Nanobody design against ribosomal protein bS6

The target is small ribosomal subunit protein bS6 from Bacteria candidate phyla: MKYEIMAIYKNDLGEEGAANLSKKMQEIITSLGAKVVETNFWGRRKFAYEINHSTEGFYDVISIECESSIVAKLRVKLNLLSGLVRYLITAQK

The binder starts as this nanobody, numbered sequentially along its chain: QVQLQESGGGLVQAGGSLRLSCAVSGIAVSKAIMYWYRQAPGKQRELVAIIWLGGETEYADSAKGRFTISRDNTKNTVYLQMDNLKPEDTAVYYCNALGGRDDYWGQGTQVTVSS

Predicted complex (target, then binder):
Amino acid sequence: MKYEIMAIYKNDLGEEGAANLSKKMQEIITSLGAKVVETNFWGRRKFAYEINHSTEGFYDVISIECESSIVAKLRVKLNLLSGLVRYLITAQK
Amino acid sequence: QVQLQESGGGLVQAGGSLRLSCAVSGIAVSKAIMYWYRQAPGKQRELVAIIWLGGETEYADSAKGRFTISRDNTKNTVYLQMDNLKPEDTAVYYCNALGGRDDYWGQGTQVTVSS
């Protein structure tokens, strides 16, 4: 089953720090047995409103393929990941 | 079958040191992201330290400068060296491996730091 992860990384990481966190995101995903299908690191973007005392952050879109049971385990690890401000996982058709 | 066994916990006075060990079987520690977590009574489980696949280490703010995560690929073992221990470090410490297409946890080892 295909899923899309939209992630927002902390602005004060800088571009290199956000890219490193994107790499760590992918390591978590593949270590759980999910397949990374496509990545699109959008870079720094402005928020429509303030999030976590900032109006900017780094956007990263990661397309993955896995069993639905892996998504719950992924959420547990993402919730503990330093520098990840927000994420949304949506099923894709 | 992947198994993780923590050891090295115990009672120690504030300012003291402990080294926790996590013996791993069923997966090479070099092929997993290795974590130490801890959980004090009545509190949420919190990250202490990570060693990433490439060997990069990362620490929670509460552990920086006092704790060191390391691995020994020959013994297939991960360590947490804890120095300058404080009463607030009292918790059950858990080893966790992310790899082999799943998430594996040890049973935990108790660390108690007396003032």
């Amino acid at each position: 089953m295909k899923y899309e992860i939209m992630a927002i990384y902390k602005n004060d990481l800088g571009e290199e720090g956000a890219a490193n966190l994107s790499k760590k995101m992918q390591e978590i995903i593949t270590s759980l047995g999910a397949k990374v299908v496509e990545t699109n690191f959008w870079g720094r973007r402005k928020f429509a409103y303030e999030i976590n005392h900032s109006t900017e952050g780094f956007y990263d879109v990661i397309s993955i393929e896995c069993e639905s049971s892996i998504v719950a385990k992924l959420r547990v690890k993402l919730n503990l990941l330093s520098g990840l401000v927000r994420y949304l996982i949506t099923a894709q058709k | 079958q992947v198994q993780l066994q923590e050891s090295g916990g115990g009672l120690v006075q504030a300012g003291g040191s402990l080294r926790l060990s996590c013996a791993v079987s069923g997966i090479a520690v070099s092929k997993a992201i290795m974590y130490w977590y801890r959980q004090a009574p009545g509190k949420q489980r919190e990250l202490v330290a990570i060693i990433w696949l490439g060997g990069e280490t990362e620490y929670a703010d509460s552990a920086k400068g006092r704790f060191t995560i390391s691995r020994d690929n020959t013994k297939n073992t991960v360590y947490l060296q804890m120095d300058n221990l404080k009463p607030e470090d009292t918790a059950v410490y858990y080893c966790n491996a992310l790899g082999g297409r799943d998430d594996y946890w040890g049973q935990g080892t108790q660390v108690t730091v007396s003032s």

All structures and binding effects here are computed predictions, not measurements.

What does p.Glu56Leu do to the starting design? The binder's Glu56, in CDR2, forms a salt bridge with target Lys24. Computed binding goes down. Leucine only grazes that lysine, so it probably gives up a charge pair for little in return.

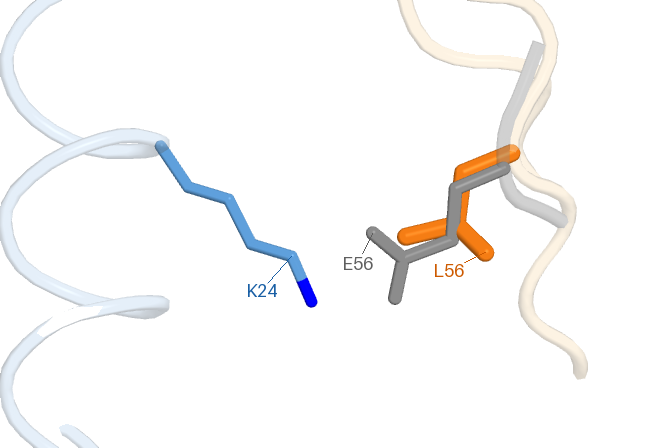
p.Glu56Leu beside target Lys24, with the old side chain gray, the new one orange and target residues blue. Throughout, dashed lines are the polar contacts of just the one model drawn; the text counts only contacts that most of the models share.

How does p.Ile33Phe/p.Tyr35Trp/p.Trp52Gln/p.Gly99Ser fare? Ile33 in CDR1 rests on target Glu27 and Ile28, and Trp52 in CDR2 covers target Lys24, Ile28 and Leu81. The binder's Tyr35 and Gly99 make only glancing contact. This candidate underperforms badly in silico and finds no reliable placement. Losing the tryptophan's nonpolar surface may matter, but the changes cannot be separated.

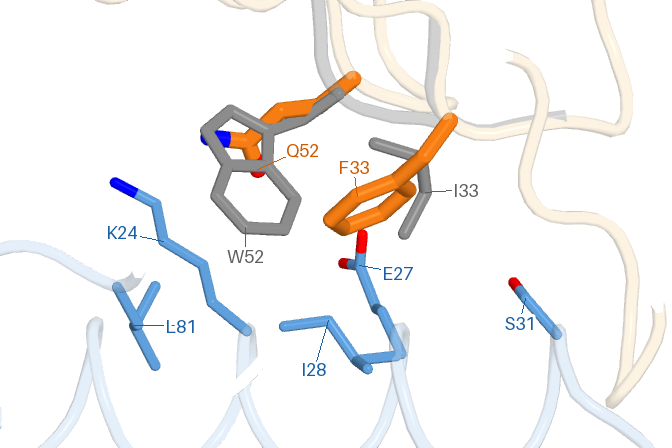
p.Trp52Gln and p.Ile33Phe laid onto the earlier pose, near target Lys24, Glu27, Ile28 and Leu81.

What about p.Leu53Phe/p.Glu56Lys/p.Leu98Glu/p.Gly99Asp? The binder's Leu53 lies against target Glu27, and its Glu56 pairs with target Lys24. In CDR3, Leu98 nestles among target Ile28, Ser31, Leu32 and Lys77, while Gly99 skims target Ser31. Predicted affinity decreases sharply, leaving the binding mode uncertain. A lysine facing a lysine and a carboxylate in a largely nonpolar site are both plausible causes.

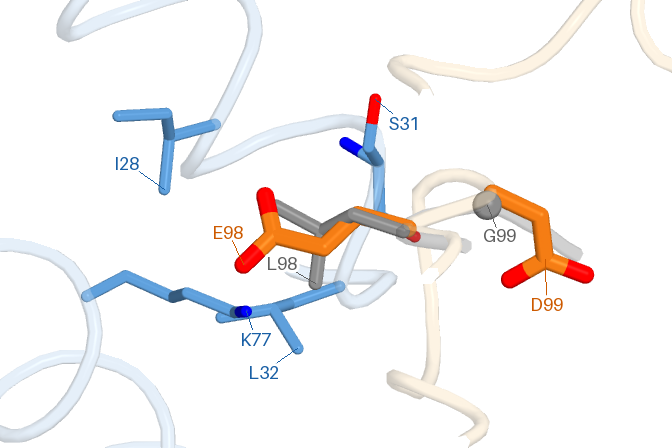
p.Leu98Glu and p.Gly99Asp laid onto the earlier pose, near target Ile28, Ser31, Leu32 and Lys77.

Does side-chain length matter in p.Asp102Glu? Asp102 in CDR3 makes a salt bridge with target Lys73. The longer acid comes out behind in the prediction. It keeps the same bridge, so the contacts do not explain the drop.

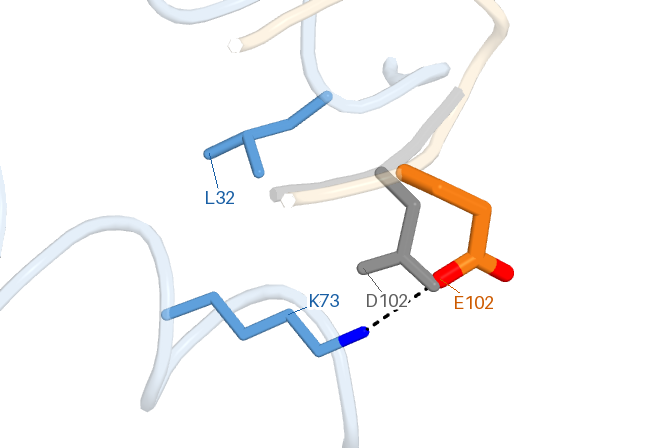
p.Asp102Glu with target Leu32 and Lys73.

What happens with p.Trp52Phe/p.Leu53Phe/p.Glu58Asp/p.Arg101Gly? In CDR2, Trp52 covers target Lys24, Ile28 and Leu81, Leu53 meets target Glu27, and Glu58 pairs with target Lys24. Arg101 in CDR3 hydrogen-bonds to the backbone of target Ser31 and Gly33. Computed binding goes up, and this candidate becomes the current lead.

The binder's Phe52 keeps the tryptophan's partners and adds target Glu27, which also hydrogen-bonds to the backbone of binder Phe53 and Gly54. Binder Asp58 turns to target Ser82, bonding to its side chain and backbone, while binder Gly101 retains the backbone bond to target Ser31. In the framework, Leu47 picks up target Leu80 as Tyr37 lets go of target Lys77 and Leu80. The binder's Glu56 still touches target Lys24, but without a salt bridge. CDR2 seems to have settled into a better fit, though no single change can take the credit.

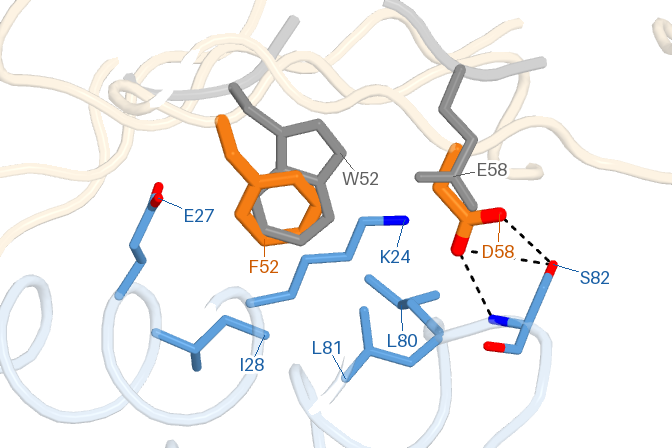
p.Trp52Phe and p.Glu58Asp with target Lys24, Glu27, Ile28, Leu81 and Ser82.

What does p.Gly99Arg do to the current lead? Gly99 in CDR3 just brushes target Ser31. Predicted affinity increases, so the change is carried forward. The arginine itself makes hardly more contact, but neighboring Gly100 gains a backbone-to-backbone hydrogen bond with target Ser31. Replacing a flexible glycine may favor a loop shape that presents this bond.

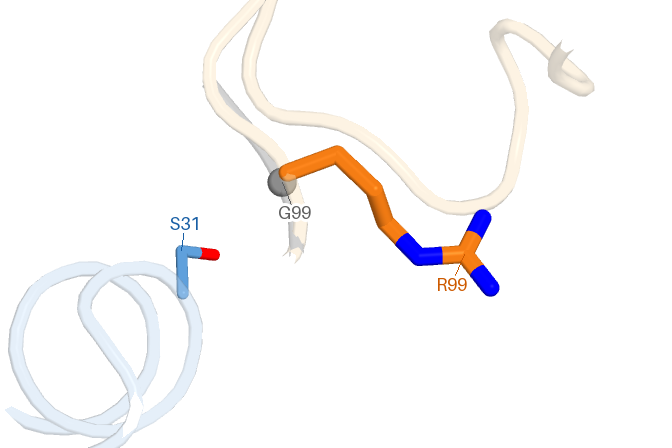
p.Gly99Arg beside target Ser31.

And p.Asp102Gly? In the current lead, the binder's Asp102 no longer has a steady partner on the target. The change is predicted to be very harmful, and no dependable pose emerges. Direct contacts cannot account for this. One possibility is that a third consecutive glycine leaves CDR3 too loose.

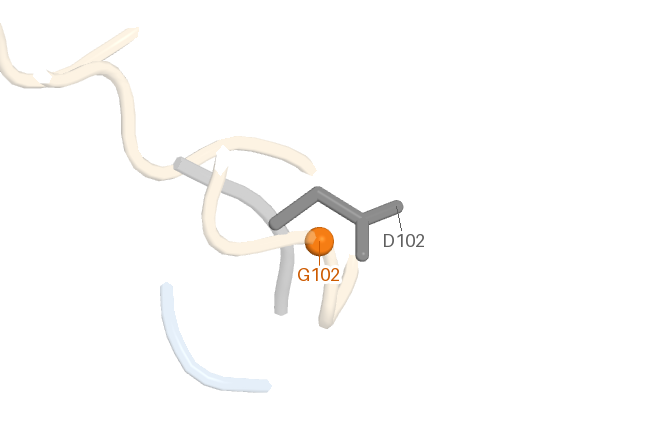
p.Asp102Gly, with no target residue close enough to be drawn.

How does p.Phe53Leu, a return to the starting residue, turn out? The binder's Phe53 lays its ring against target Glu27 and bonds to it through the backbone. Computed binding falls a long way, and the nanobody's position becomes uncertain. Leucine served in the starting design, so the rearranged CDR2 may have come to depend on the broader, flatter ring.

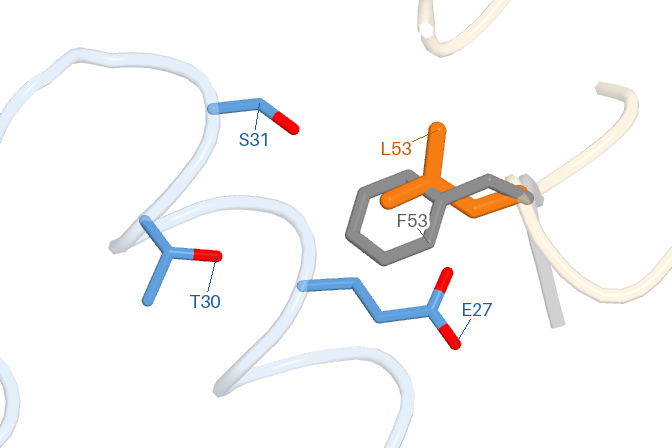
p.Phe53Leu near target Glu27, Thr30 and Ser31.

What comes of p.Ile50Trp? Ile50 in CDR2 has only slight contact with target Leu80. The candidate ends up far behind in the prediction. Yet the tryptophan reaches target Ile28, Leu80 and Leu81, and binder Tyr35 now leans on target Lys77. These added contacts do not explain the loss, although so bulky a ring might strain the surrounding fit.

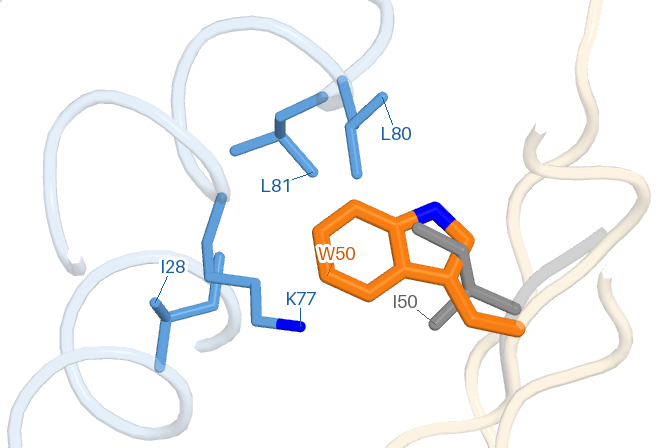
p.Ile50Trp among target Ile28, Lys77, Leu80 and Leu81.

What is the effect of p.Tyr35Gln? Tyr35 in CDR1 lightly touches target Lys77 and Leu80. Predicted affinity drops steeply, with no well-defined complex. Such light contact hardly accounts for it, but the ring may fill space or support neighboring side chains in a way that flexible, polar glutamine cannot.

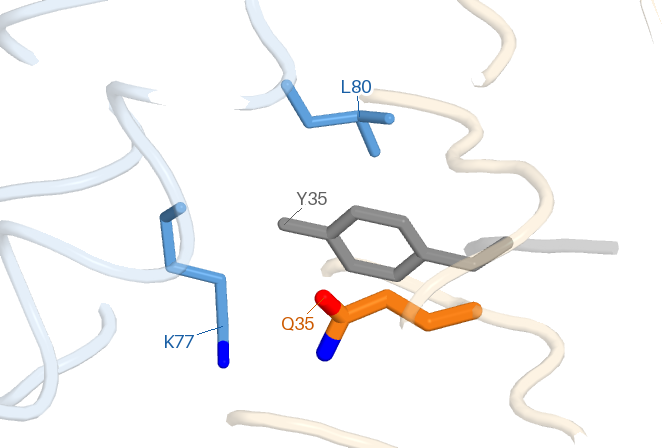
p.Tyr35Gln near target Lys77 and Leu80.

How does p.Phe53Arg compare? It puts a positive charge where the binder's ring lies on target Glu27. The candidate underperforms by a wide margin in silico. Arginine keeps the backbone bond and forms a salt bridge with that glutamate, and binder Tyr35 and Asn96 engage target Lys77. However, the binder's Gly54, Thr57 and Tyr59 lose their backbone hydrogen bonds to target Glu27, Lys24 and Ser82, respectively. As with leucine, the result suggests that phenylalanine helps seat the whole loop.

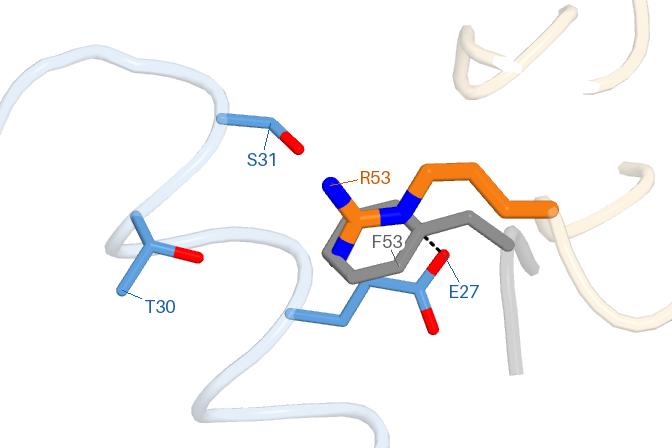
p.Phe53Arg near target Glu27, Thr30 and Ser31.

What does p.Glu56Leu do in the current lead? Here the binder's Glu56 lies against target Asn20 and Lys24 with no salt bridge. The change is predicted to be helpful and joins the lead. Leucine keeps both contacts and extends to target Lys23, while binder Asp103 gains a salt bridge with target Lys73. Unlike in the starting design, there is no charge pair to sacrifice, and leucine probably suits the hydrocarbon stems of the lysines.

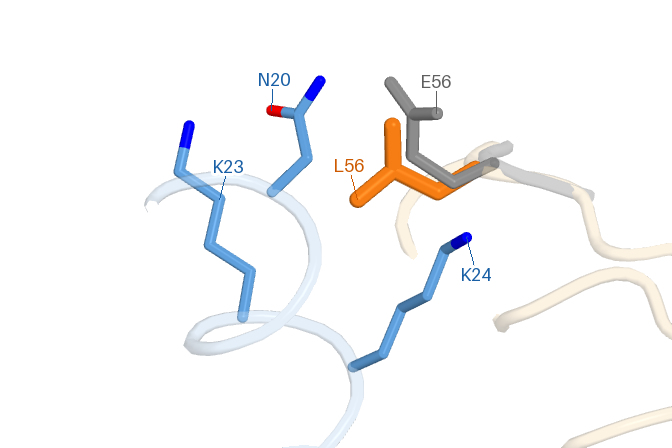
p.Glu56Leu with target Asn20, Lys23 and Lys24.

Where does p.Ile33Arg/p.Phe53Thr/p.Leu56Trp/p.Asn96Asp land? The binder's Ile33 contacts target Glu27, Ile28 and Ser31, and its Phe53 and Leu56 line the same helix. Asn96 in CDR3 grazes target Lys77. Computed binding goes down sharply, and no trustworthy arrangement is found. Losing the ring at binder position 53 fits the earlier results, though any of the changes could contribute.

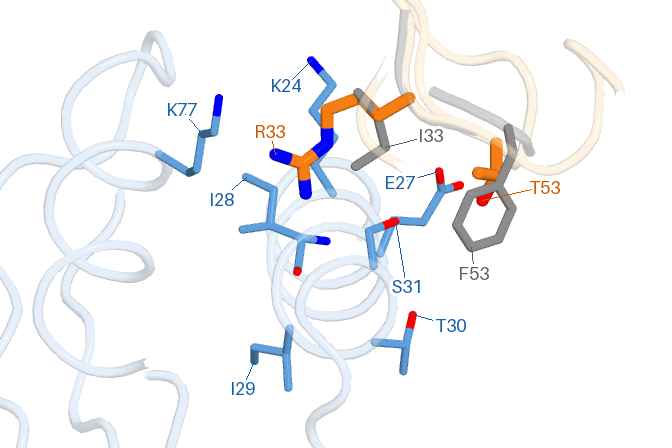
p.Ile33Arg and p.Phe53Thr laid onto the earlier pose, near target Glu27, Ile28, Thr30 and Ser31.

What about p.Phe52His/p.Phe53Val/p.Leu98Phe/p.Asp103Glu? The two CDR2 rings together cover target Lys24, Glu27, Ile28 and Leu81. In CDR3, Leu98 sits against target Ser31, Leu32 and Lys77, and Asp103 bridges target Lys73 and Lys77. The combination is predicted to be very harmful, with the pose unresolved. A more polar ring and a smaller side chain may weaken CDR2's nonpolar face, but the CDR3 changes could matter too.

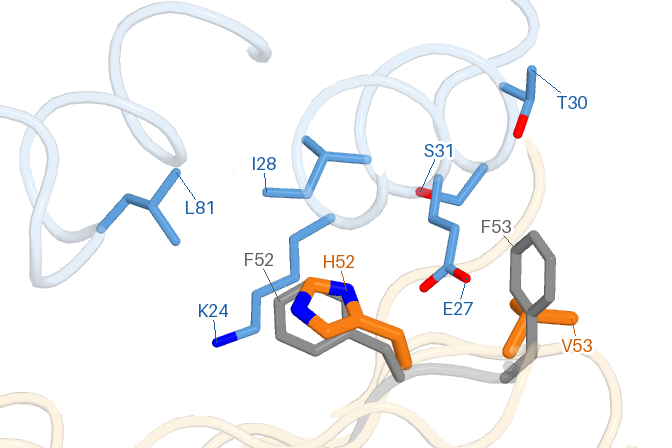
p.Phe52His and p.Phe53Val near target Lys24, Glu27, Ile28 and Leu81.

How does p.Leu56Gln fare? The binder's Leu56 spans target Asn20, Lys23 and Lys24. Predicted affinity decreases. Glutamine keeps target Asn20 and Lys24 but misses Lys23, much as glutamate did before it. That supports a preference for a nonpolar side chain in this arrangement of CDR2.

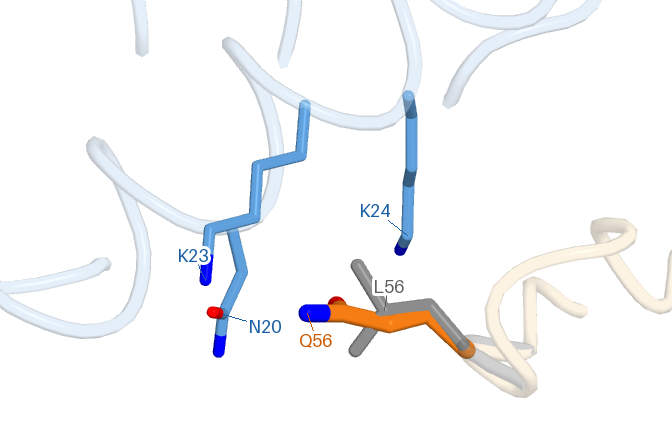
p.Leu56Gln with target Asn20, Lys23 and Lys24.

What follows from p.Ile33Met/p.Tyr35Val/p.Asp58Arg/p.Leu98Tyr? The binder's Ile33 and Leu98 sit by target Ser31 and its neighbors, its Tyr35 now rests on target Leu80, and its Asp58 bonds to target Ser82. This candidate trails far behind in the prediction and has no settled placement. Arginine cannot accept hydrogen bonds as aspartate does, and valine has less reach than tyrosine, but neither is tested alone.

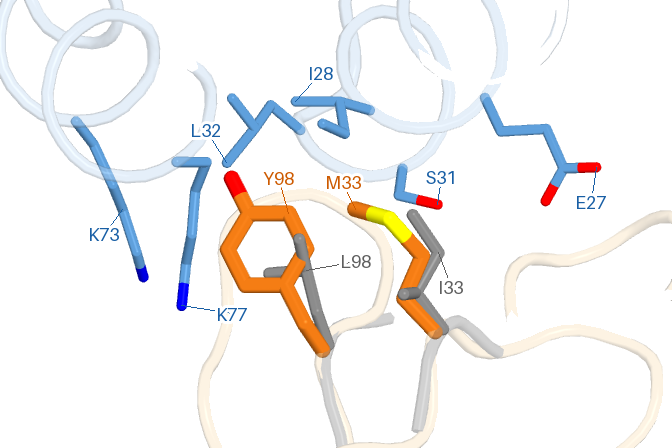
p.Leu98Tyr and p.Ile33Met laid onto the earlier pose, near target Glu27, Ile28, Ser31, Leu32 and Lys77.

What does p.Tyr35Trp/p.Asp58Thr/p.Asp102Gly/p.Asp103Ile do? The binder's Tyr35 meets target Leu80, and its Asp58 holds target Ser82. In CDR3, Asp102 skims target Lys73, while Asp103 pairs with target Lys73 and Lys77. Computed binding goes down substantially.

The new tryptophan touches target Ile28, Lys77 and Leu80, and binder Tyr37 and Asn96 bond to target Lys77. But threonine leaves target Ser82 for Lys24, and isoleucine lies against target Leu32, Lys73 and Lys77 with no charge to offer. The binder's Phe52, Leu56 and Gly101 also lose target Leu81, Lys23 and Lys73, respectively. The lost polar anchors may outweigh the added packing, though p.Asp102Gly was already predicted to be very harmful alone.

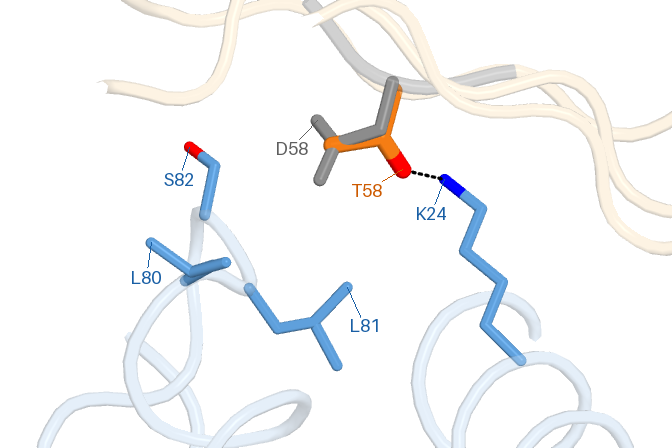
p.Asp58Thr near target Lys24, Leu80, Leu81 and Ser82.

The best design overall carries p.Trp52Phe/p.Leu53Phe/p.Glu56Leu/p.Glu58Asp/p.Gly99Arg/p.Arg101Gly. It far outperforms the start in silico and has a confidently predicted interface. Its sequence is: QVQLQESGGGLVQAGGSLRLSCAVSGIAVSKAIMYWYRQAPGKQRELVAIIFFGGLTDYADSAKGRFTISRDNTKNTVYLQMDNLKPEDTAVYYCNALRGGDDYWGQGTQVTVSS

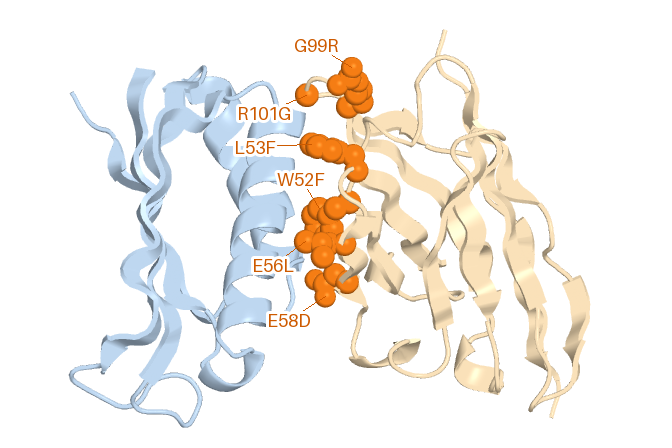
The final complex, with the target pale blue, the binder pale orange and side chains that differ from the start as orange spheres.

For this target, the predictions favor a nonpolar face along the helix running from Asn20 to Leu32. The binder supplies it with Ile33, Phe52, Phe53, Leu56 and Leu98, while its Tyr35 and Leu47 cover target Leu80. Single changes give the clearest support for the aromatic rings at binder positions 35 and 53, and for leucine at 56 once its salt bridge is gone.

Around that face, the favored design places short acids: Asp58 at target Ser82, and Asp103 between target Lys73 and Lys77. Backbone hydrogen bonds from CDR2 and from Gly100 and Gly101 in CDR3 complete the interface. Binder Arg99 and Asp102 are preferred despite little direct contact, perhaps because they shape the loop.

The predictions argue against tryptophan at binder position 50, glutamine at 35 or 56, glycine or glutamate at 102, and leucine or arginine in place of Phe53. Above all, they disfavor gaining a salt bridge or extra packing at the cost of CDR2's backbone bonds and fit.